# Mutations in a nanobody designed against ribonuclease P protein

The target was the ribonuclease P protein component from Atribacterota.

Target sequence: MMETLTRERDFARIFEEGKRIGIGPLRLFFYRREMGPVRVCFVGRSKKAVCRNRIRRRLREAFRVHYYPIWKDQPFDLVFVGDEGIASVEFPLLVRWMGELLGRVEQDG

Starting nanobody, numbered sequentially rather than by an antibody scheme: DVQLVESGGGLVQPGGSLRLSCVASGFRLKFHVTGWVRQAPGKGLEWVSDIVGAGFTDYADSVKGRFAISRDNAKNTLYLQMNRLKPEDTAVYYCARHSPLLEGDLYERLPIAGQGTQVTVSS

Predicted starting complex, target first:
Amino acid sequence: MMETLTRERDFARIFEEGKRIGIGPLRLFFYRREMGPVRVCFVGRSKKAVCRNRIRRRLREAFRVHYYPIWKDQPFDLVFVGDEGIASVEFPLLVRWMGELLGRVEQDG
Amino acid sequence: DVQLVESGGGLVQPGGSLRLSCVASGFRLKFHVTGWVRQAPGKGLEWVSDIVGAGFTDYADSVKGRFAISRDNAKNTLYLQMNRLKPEDTAVYYCARHSPLLEGDLYERLPIAGQGTQVTVSS
């Protein structure tokens, strides 16, 4: 079961001490811990609540299905932030964008 | 050192098959976007296929249904099964670790690619 980030101090650490990378409407904030399973959060940025929810759902599904099986034991905190374009982009392209960002996390982290 | 080493090319008749291999070292394939590109004589690079994450695949329209990409994580090896080959498939095939062009950022990532393997489809 995928562990989620919920504590304010964990978010503060990621944003203050972590790294930020992006591709198109997708941003990824990440912080390497010493050990433990991956922890994730998905954020949708839109004025419309329905759009924010759709963004979060698409991000979560892309990660859960295509990346969590190989990332589950990696000691990272990951916050995926999607702008409105994430709600409508072709899902295969979203999956590829996420993979390219995660490759940079593995390389840089 | 990061390396990609392609093999499996050769001369084949139209309608034939070949399997290309790419052994990666210095990084783990499963964490990266990797795949195949090709360059026909006198042409630019053409994207062929990628494999991403836990096994998500995508293909150029020109090869869809004929080519199959796969990955063996234990051997850190990427494969391209090429079936029903046409003369138009004649090219040098490169295994590559792809990087996106990051929109709105100043960073570009150059792909890491191997030396290539020649595929010639001819009578």

All structures and outcomes described here were computed predictions, with no binding measurements behind them.

## Alanine 54 to serine

Changing binder alanine 54 to serine was predicted to weaken binding greatly. Ala54 had rested against His66 and Pro69 in a helical part of the target, sharing a backbone hydrogen bond with His66. The variant could not be placed reliably, suggesting that even an added hydroxyl suited this close approach poorly.

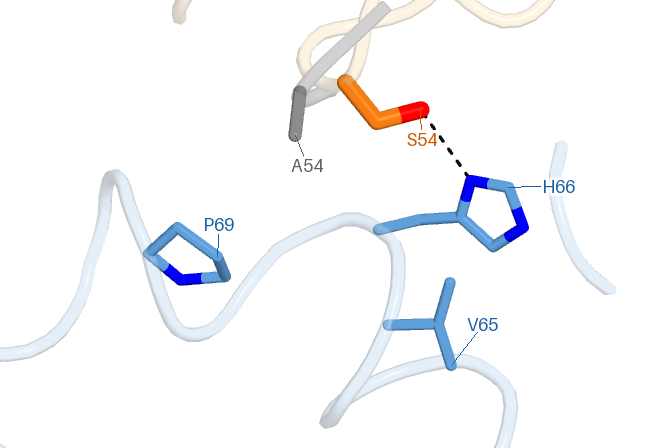
Alanine 54 to serine, with the old side chain gray, the new one orange, and target Val65, His66 and Pro69 blue. Here and below, any dashes link polar atoms that lie close in one sampled model; only those that persist from model to model count as bonds in the text.

## Glycine 53 to valine

With binder glycine 53 mutated to valine, the modelled interaction became much weaker. Gly53 had grazed target His66, Tyr67 and Ile70, and no dependable pose emerged with valine. A branched side chain may have crowded the helix or restricted the binder's backbone.

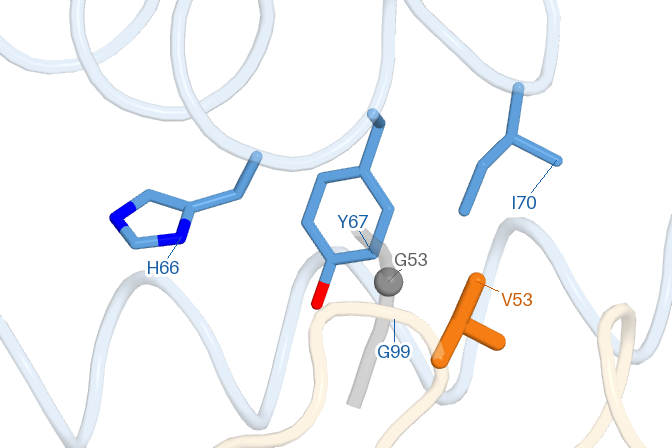
Glycine 53 to valine beside target His66, Tyr67, Ile70 and Gly99.

## Phenylalanine 31 to arginine

Mutating binder phenylalanine 31 to arginine was predicted to destabilize the complex severely. The ring had lain against target Trp71, Gln74 and Glu106. Arginine left the binding arrangement uncertain, probably because a flexible, charged chain was a poor substitute for a broad hydrophobic face.

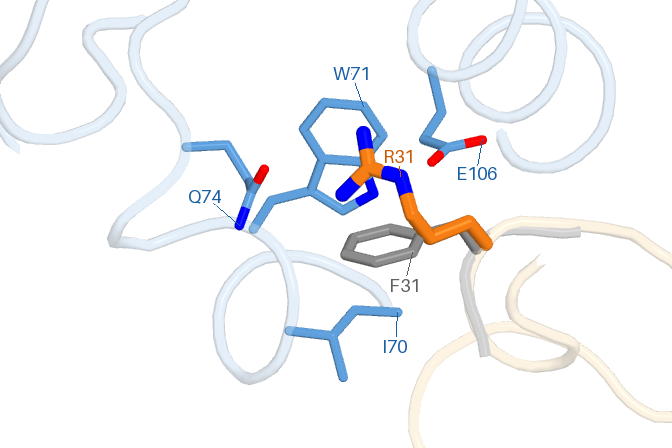
Phenylalanine 31 to arginine, overlaid on the earlier pose, with target Ile70, Trp71, Gln74 and Glu106.

## Proline 100 to valine and glutamate 108 to arginine

Two binder mutations, proline 100 to valine and glutamate 108 to arginine, were together predicted to strengthen binding, and this variant replaced the start as the running best. Pro100 had pressed against target Glu100, whereas Val100 only brushed target Glu100 and Arg104. Binder position 108 had no persistent contact before or after. These contacts did not explain the gain, and neither mutation could be credited alone.

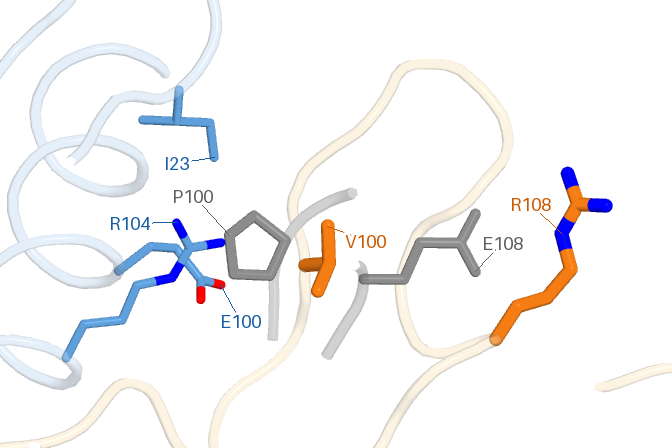
Proline 100 to valine and glutamate 108 to arginine, with target Ile23, Glu100 and Arg104.

## Alanine 54 to serine and leucine 106 to glutamate

Combining alanine 54 to serine with leucine 106 to glutamate gave a binder far inferior by the score to the running best. Ser54 touched and hydrogen-bonded to target His66, but the backbone-to-backbone bond and the contact with target Pro69 were gone. Binder Phe56 also lost target Val95, while position 106 remained unengaged. New contacts with target Arg20 and Arg104 did not compensate. Given its effect alone, serine was the likelier cause.

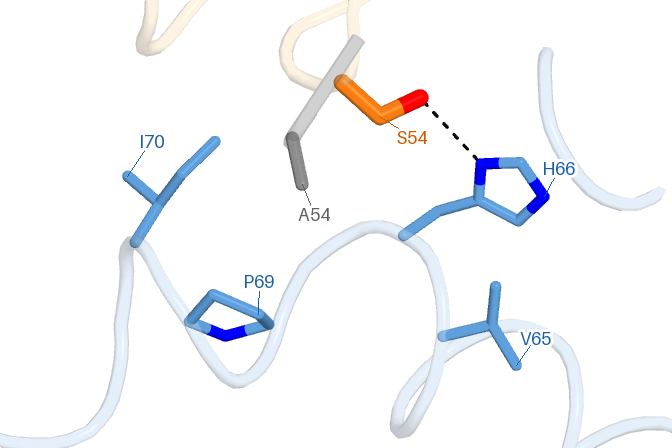
Alanine 54 to serine near target Val65, His66, Pro69 and Ile70.

## Phenylalanine 31 to asparagine

Predicted binding diminished sharply on changing binder phenylalanine 31 to asparagine. In the running best, the ring reached target Ile70 as well as Trp71, Gln74 and Glu106. Short, polar asparagine presumably could not cover that patch, and no convincing complex resulted.

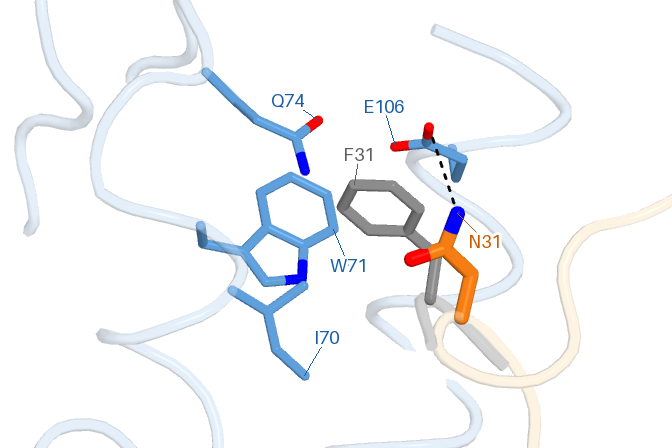
Phenylalanine 31 to asparagine among target Ile70, Trp71, Gln74 and Glu106.

## Glycine 53 to leucine

Mutating binder glycine 53 to leucine was predicted to destabilize the complex greatly. Like valine, leucine yielded no trustworthy pose. Both results suggested that the space beside target His66, Tyr67 and Ile70 was too tight for added bulk.

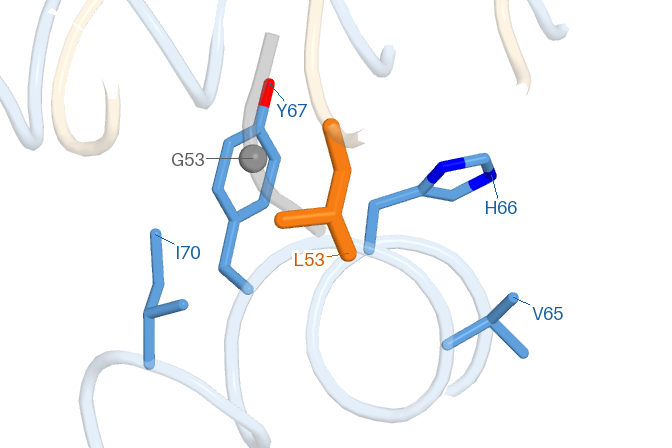
Glycine 53 to leucine beside target Val65, His66, Tyr67 and Ile70.

## Histidine 32 to leucine

The modelled interaction weakened markedly when binder histidine 32 was changed to leucine. His32 had leaned on target Gly103 and Gln107 and hydrogen-bonded to Glu106. A leucine side chain cannot form hydrogen bonds and lacks a flat ring, and either difference might explain why the variant's placement was uncertain.

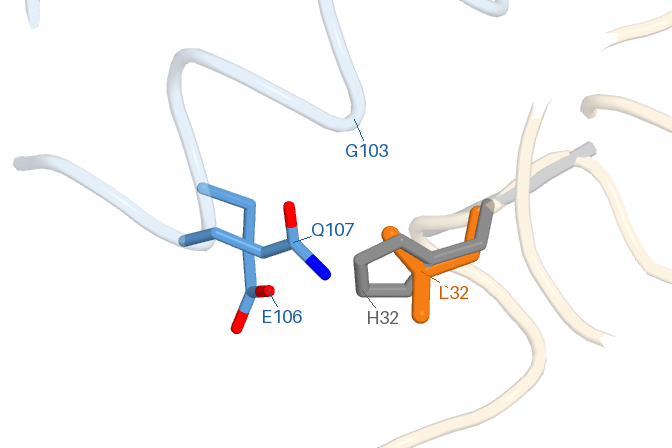
Histidine 32 to leucine with target Gly103, Glu106 and Gln107.

## Valine 33 to glutamate

Changing binder valine 33 to glutamate was predicted to diminish binding heavily. Val33 had fitted against a target helix at Gly99 and Glu100. The variant had no reliable pose, plausibly because it brought a longer, negatively charged chain next to the target's own glutamate.

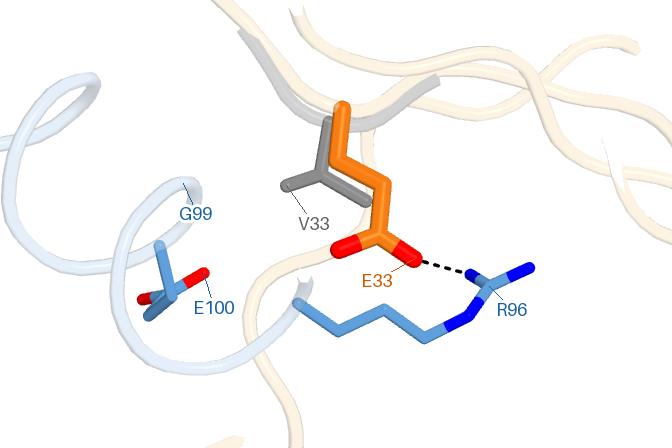
Valine 33 to glutamate facing target Arg96, Gly99 and Glu100.

## Leucine 106 to serine

Mutating binder leucine 106 to serine left predicted binding essentially unchanged, and the mutation was not kept. Neither side chain consistently met the target, which probably explained the tolerance. Binder Leu102 gained a contact with target Arg104, without evident benefit.

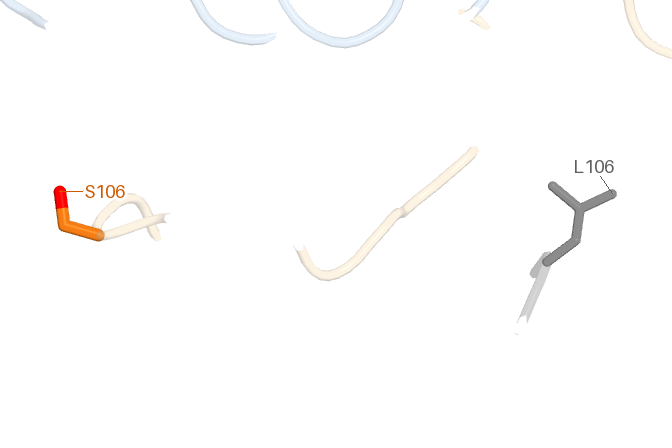
Leucine 106 to serine, with the old binder overlaid on the new pose and no target residue near enough to draw.

## Aspartate 58 to tyrosine

Changing binder aspartate 58 to tyrosine was predicted to boost binding, and the variant became the running best. Asp58 had only skimmed target Pro92. Tyr58 lay against target Pro92 and Arg96 and hydrogen-bonded to the backbone of both, so its reach, ring and hydroxyl all appeared useful. Binder Val33, Val52 and Val100 gained packing against target Arg96, Tyr67 and Arg104, respectively, although binder Ala54 lost target Pro69.

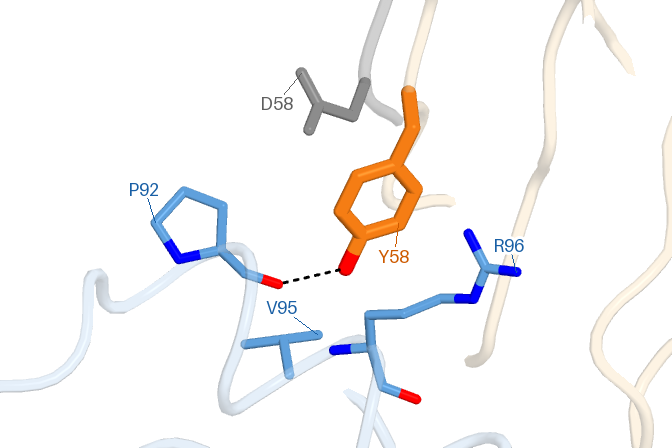
Aspartate 58 to tyrosine beside target Pro92, Val95 and Arg96.

## Phenylalanine 31 to serine and aspartate 105 to glutamate

The binder mutations phenylalanine 31 to serine and aspartate 105 to glutamate together made the modelled interaction far weaker. No dependable arrangement was found. Asp105 had lacked a lasting target contact, so removal of the ring beside target Trp71 was the more plausible cause, although this variant did not isolate it.

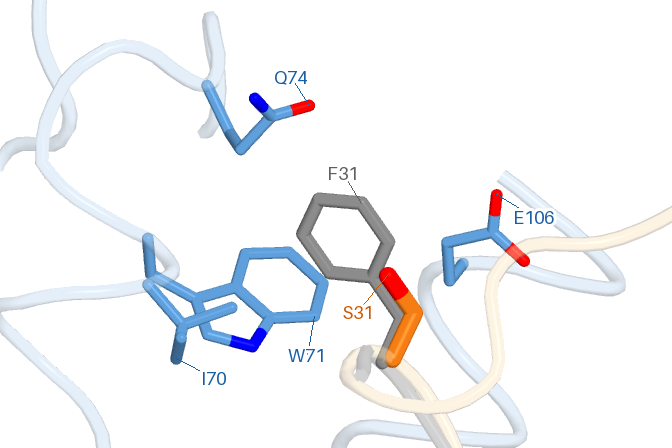
Phenylalanine 31 to serine, overlaid on the earlier pose, with target Ile70, Trp71, Gln74 and Glu106.

## Valine 33 to alanine and leucine 101 to serine

Pairing valine 33 to alanine with leucine 101 to serine in the binder was predicted to weaken binding greatly. Ala33 retained target Glu100 but no longer reached Arg96 or Gly99. Ser101 lightly touched target Gly22 and Arg104, where leucine had made no regular contact. Binder Lys30 and Phe31 both lost target Ile70, while contacts formed elsewhere with target Glu106 and Ile23. Alanine may have underfilled its site, but the two mutations' effects could not be separated.

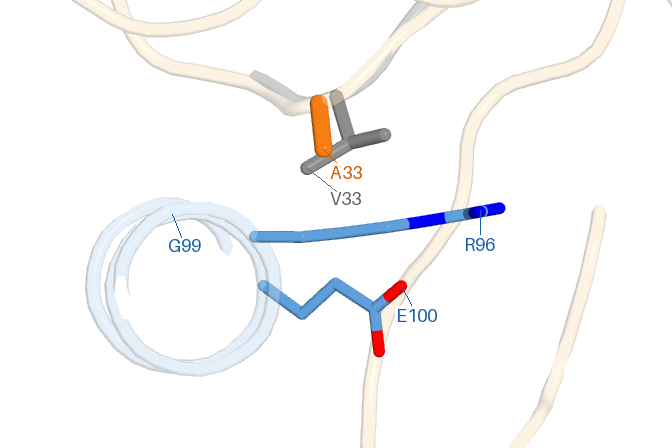
Valine 33 to alanine facing target Arg96, Gly99 and Glu100.

## Valine 33 to threonine

The variant changing binder valine 33 to threonine was inferior by the score. Valine's packing against target Arg96, Gly99 and Glu100 gave way to glancing contacts with Tyr67 and Gly99. The binder shifted, gaining some contacts but losing packing against target His66 and Pro92 at its positions 54 and 56, respectively. Because threonine resembles valine in size and shape, the result suggested a preference for a nonpolar surface here.

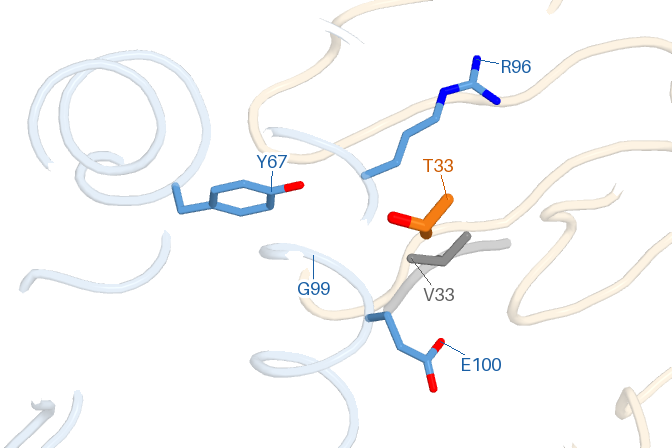
Valine 33 to threonine with target Tyr67, Arg96, Gly99 and Glu100.

## Proline 111 to phenylalanine

Mutating binder proline 111 to phenylalanine was predicted to stabilize the complex, and the mutation joined the running best. Neither residue held a target contact. Elsewhere, binder Arg28 formed a salt bridge with target Glu106, binder Ser99 hydrogen-bonded to target Gln107, and binder Tyr107 met target Ile23. The benefit seemed indirect, perhaps because replacing the rigid proline let the binder's long loop settle differently.

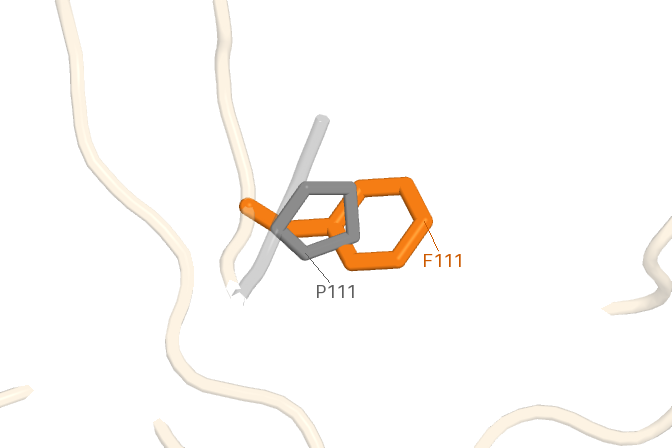
Proline 111 to phenylalanine, with no target residue near enough to draw.

## Aspartate 50 to glycine

Predicted binding weakened on changing binder aspartate 50 to glycine. The salt bridge to target Arg96 disappeared, and binder Tyr58 lost its hydrogen bonds to the target backbone and its packing against Pro92. New contacts from binder His98 and Leu102 did not offset this. Asp50 may have supported the neighboring tyrosine contacts as well as supplying a complementary charge.

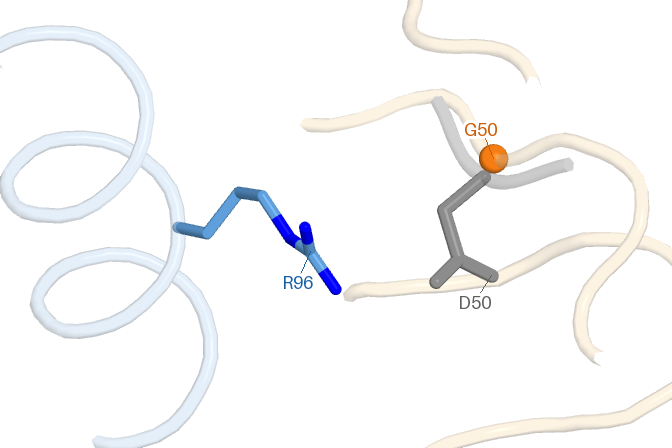
Aspartate 50 to glycine opposite target Arg96.

## Phenylalanine 31 to methionine

Changing binder phenylalanine 31 to methionine was predicted to diminish binding. Met31 kept contact with target Trp71, Gln74 and Glu106 but missed Ile70, and binder His32 lost its hydrogen bond to target Glu106. The penalty was milder than those seen with polar replacements, suggesting that a flexible hydrophobic chain could do part of the ring's work.

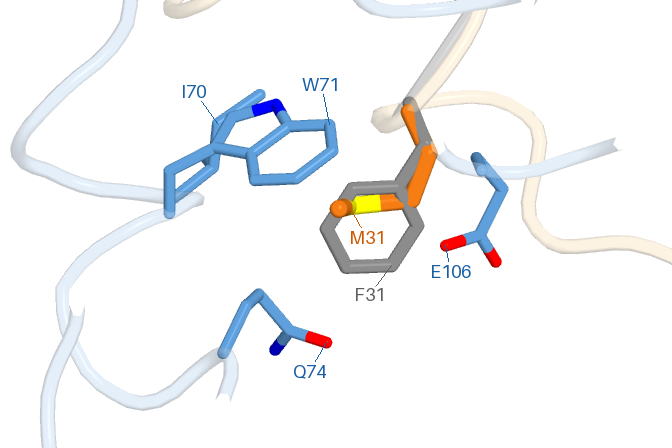
Phenylalanine 31 to methionine among target Ile70, Trp71, Gln74 and Glu106.

## Tyrosine 58 to aspartate

Returning binder tyrosine 58 to aspartate made the modelled interaction weaker, so tyrosine stayed. The packing and hydrogen bonds at target Pro92 and Arg96 vanished, as did the bond between binder Ser99 and target Gln107. Although its charge complemented arginine, aspartate was apparently too short to engage the helix from this position.

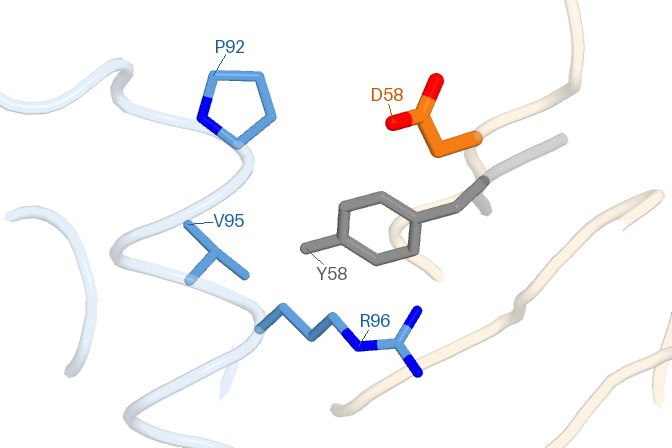
Tyrosine 58 to aspartate beside target Pro92, Val95 and Arg96.

## Leucine 110 to glutamate

With binder leucine 110 mutated to glutamate, the variant was superior by the score and became the running best. Leucine had no sustained target contact, whereas Glu110 formed a salt bridge with target Arg104. Binder Arg97 gained packing against target Gln107, and binder Tyr107 exchanged target Ile23 for Ile21 and a hydrogen bond to the backbone of Arg20. The new charge pair plausibly helped anchor the loop beside this target strand.

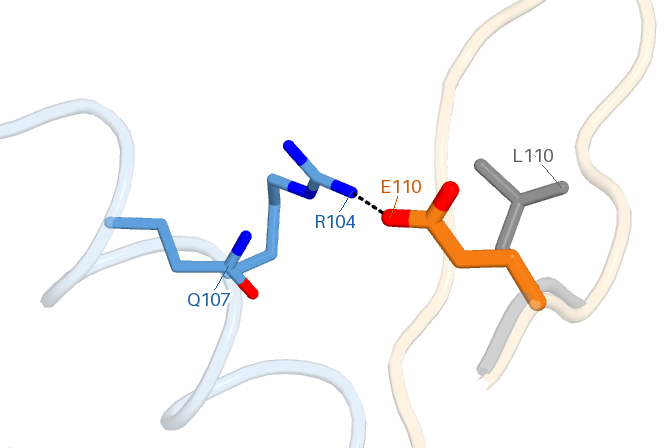
Leucine 110 to glutamate with target Arg104 and Gln107.

## The overall best design

The best design carried aspartate 58 to tyrosine, proline 100 to valine, glutamate 108 to arginine, leucine 110 to glutamate and proline 111 to phenylalanine. It was far superior to the start by the score, and its interface was predicted with confidence.

Final sequence: DVQLVESGGGLVQPGGSLRLSCVASGFRLKFHVTGWVRQAPGKGLEWVSDIVGAGFTYYADSVKGRFAISRDNAKNTLYLQMNRLKPEDTAVYYCARHSVLLEGDLYRREFIAGQGTQVTVSS

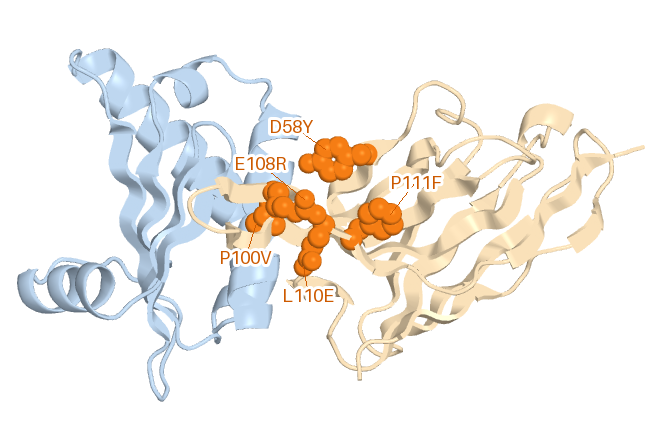
The whole final complex, with the target pale blue, the binder pale orange, and side chains that differ from the start as orange spheres.

## What the predictions favored

Along the target's helices, the predictions favored close matching of size and polarity. Binder position 31 did best with an aromatic ring against target Ile70 and Trp71, position 32 with histidine bonding to target Glu106, and position 33 with nonpolar valine against target Gly99 and Glu100. The small binder residues Gly53 and Ala54 appeared to allow a close backbone approach to target His66.

Around this core, they favored acidic side chains at binder positions 50 and 110, opposite target Arg96 and Arg104, and a tyrosine at 58 that reached target Pro92 and Arg96. Binder Phe111 seemed to help indirectly, while Val100 and Arg108 were supported only as a pair.

The changes predicted to be worth avoiding in the binder were bulk at 53, a hydroxyl at 54, polar or charged replacements at 31 and 33, leucine at 32, and removal of Asp50 or Tyr58.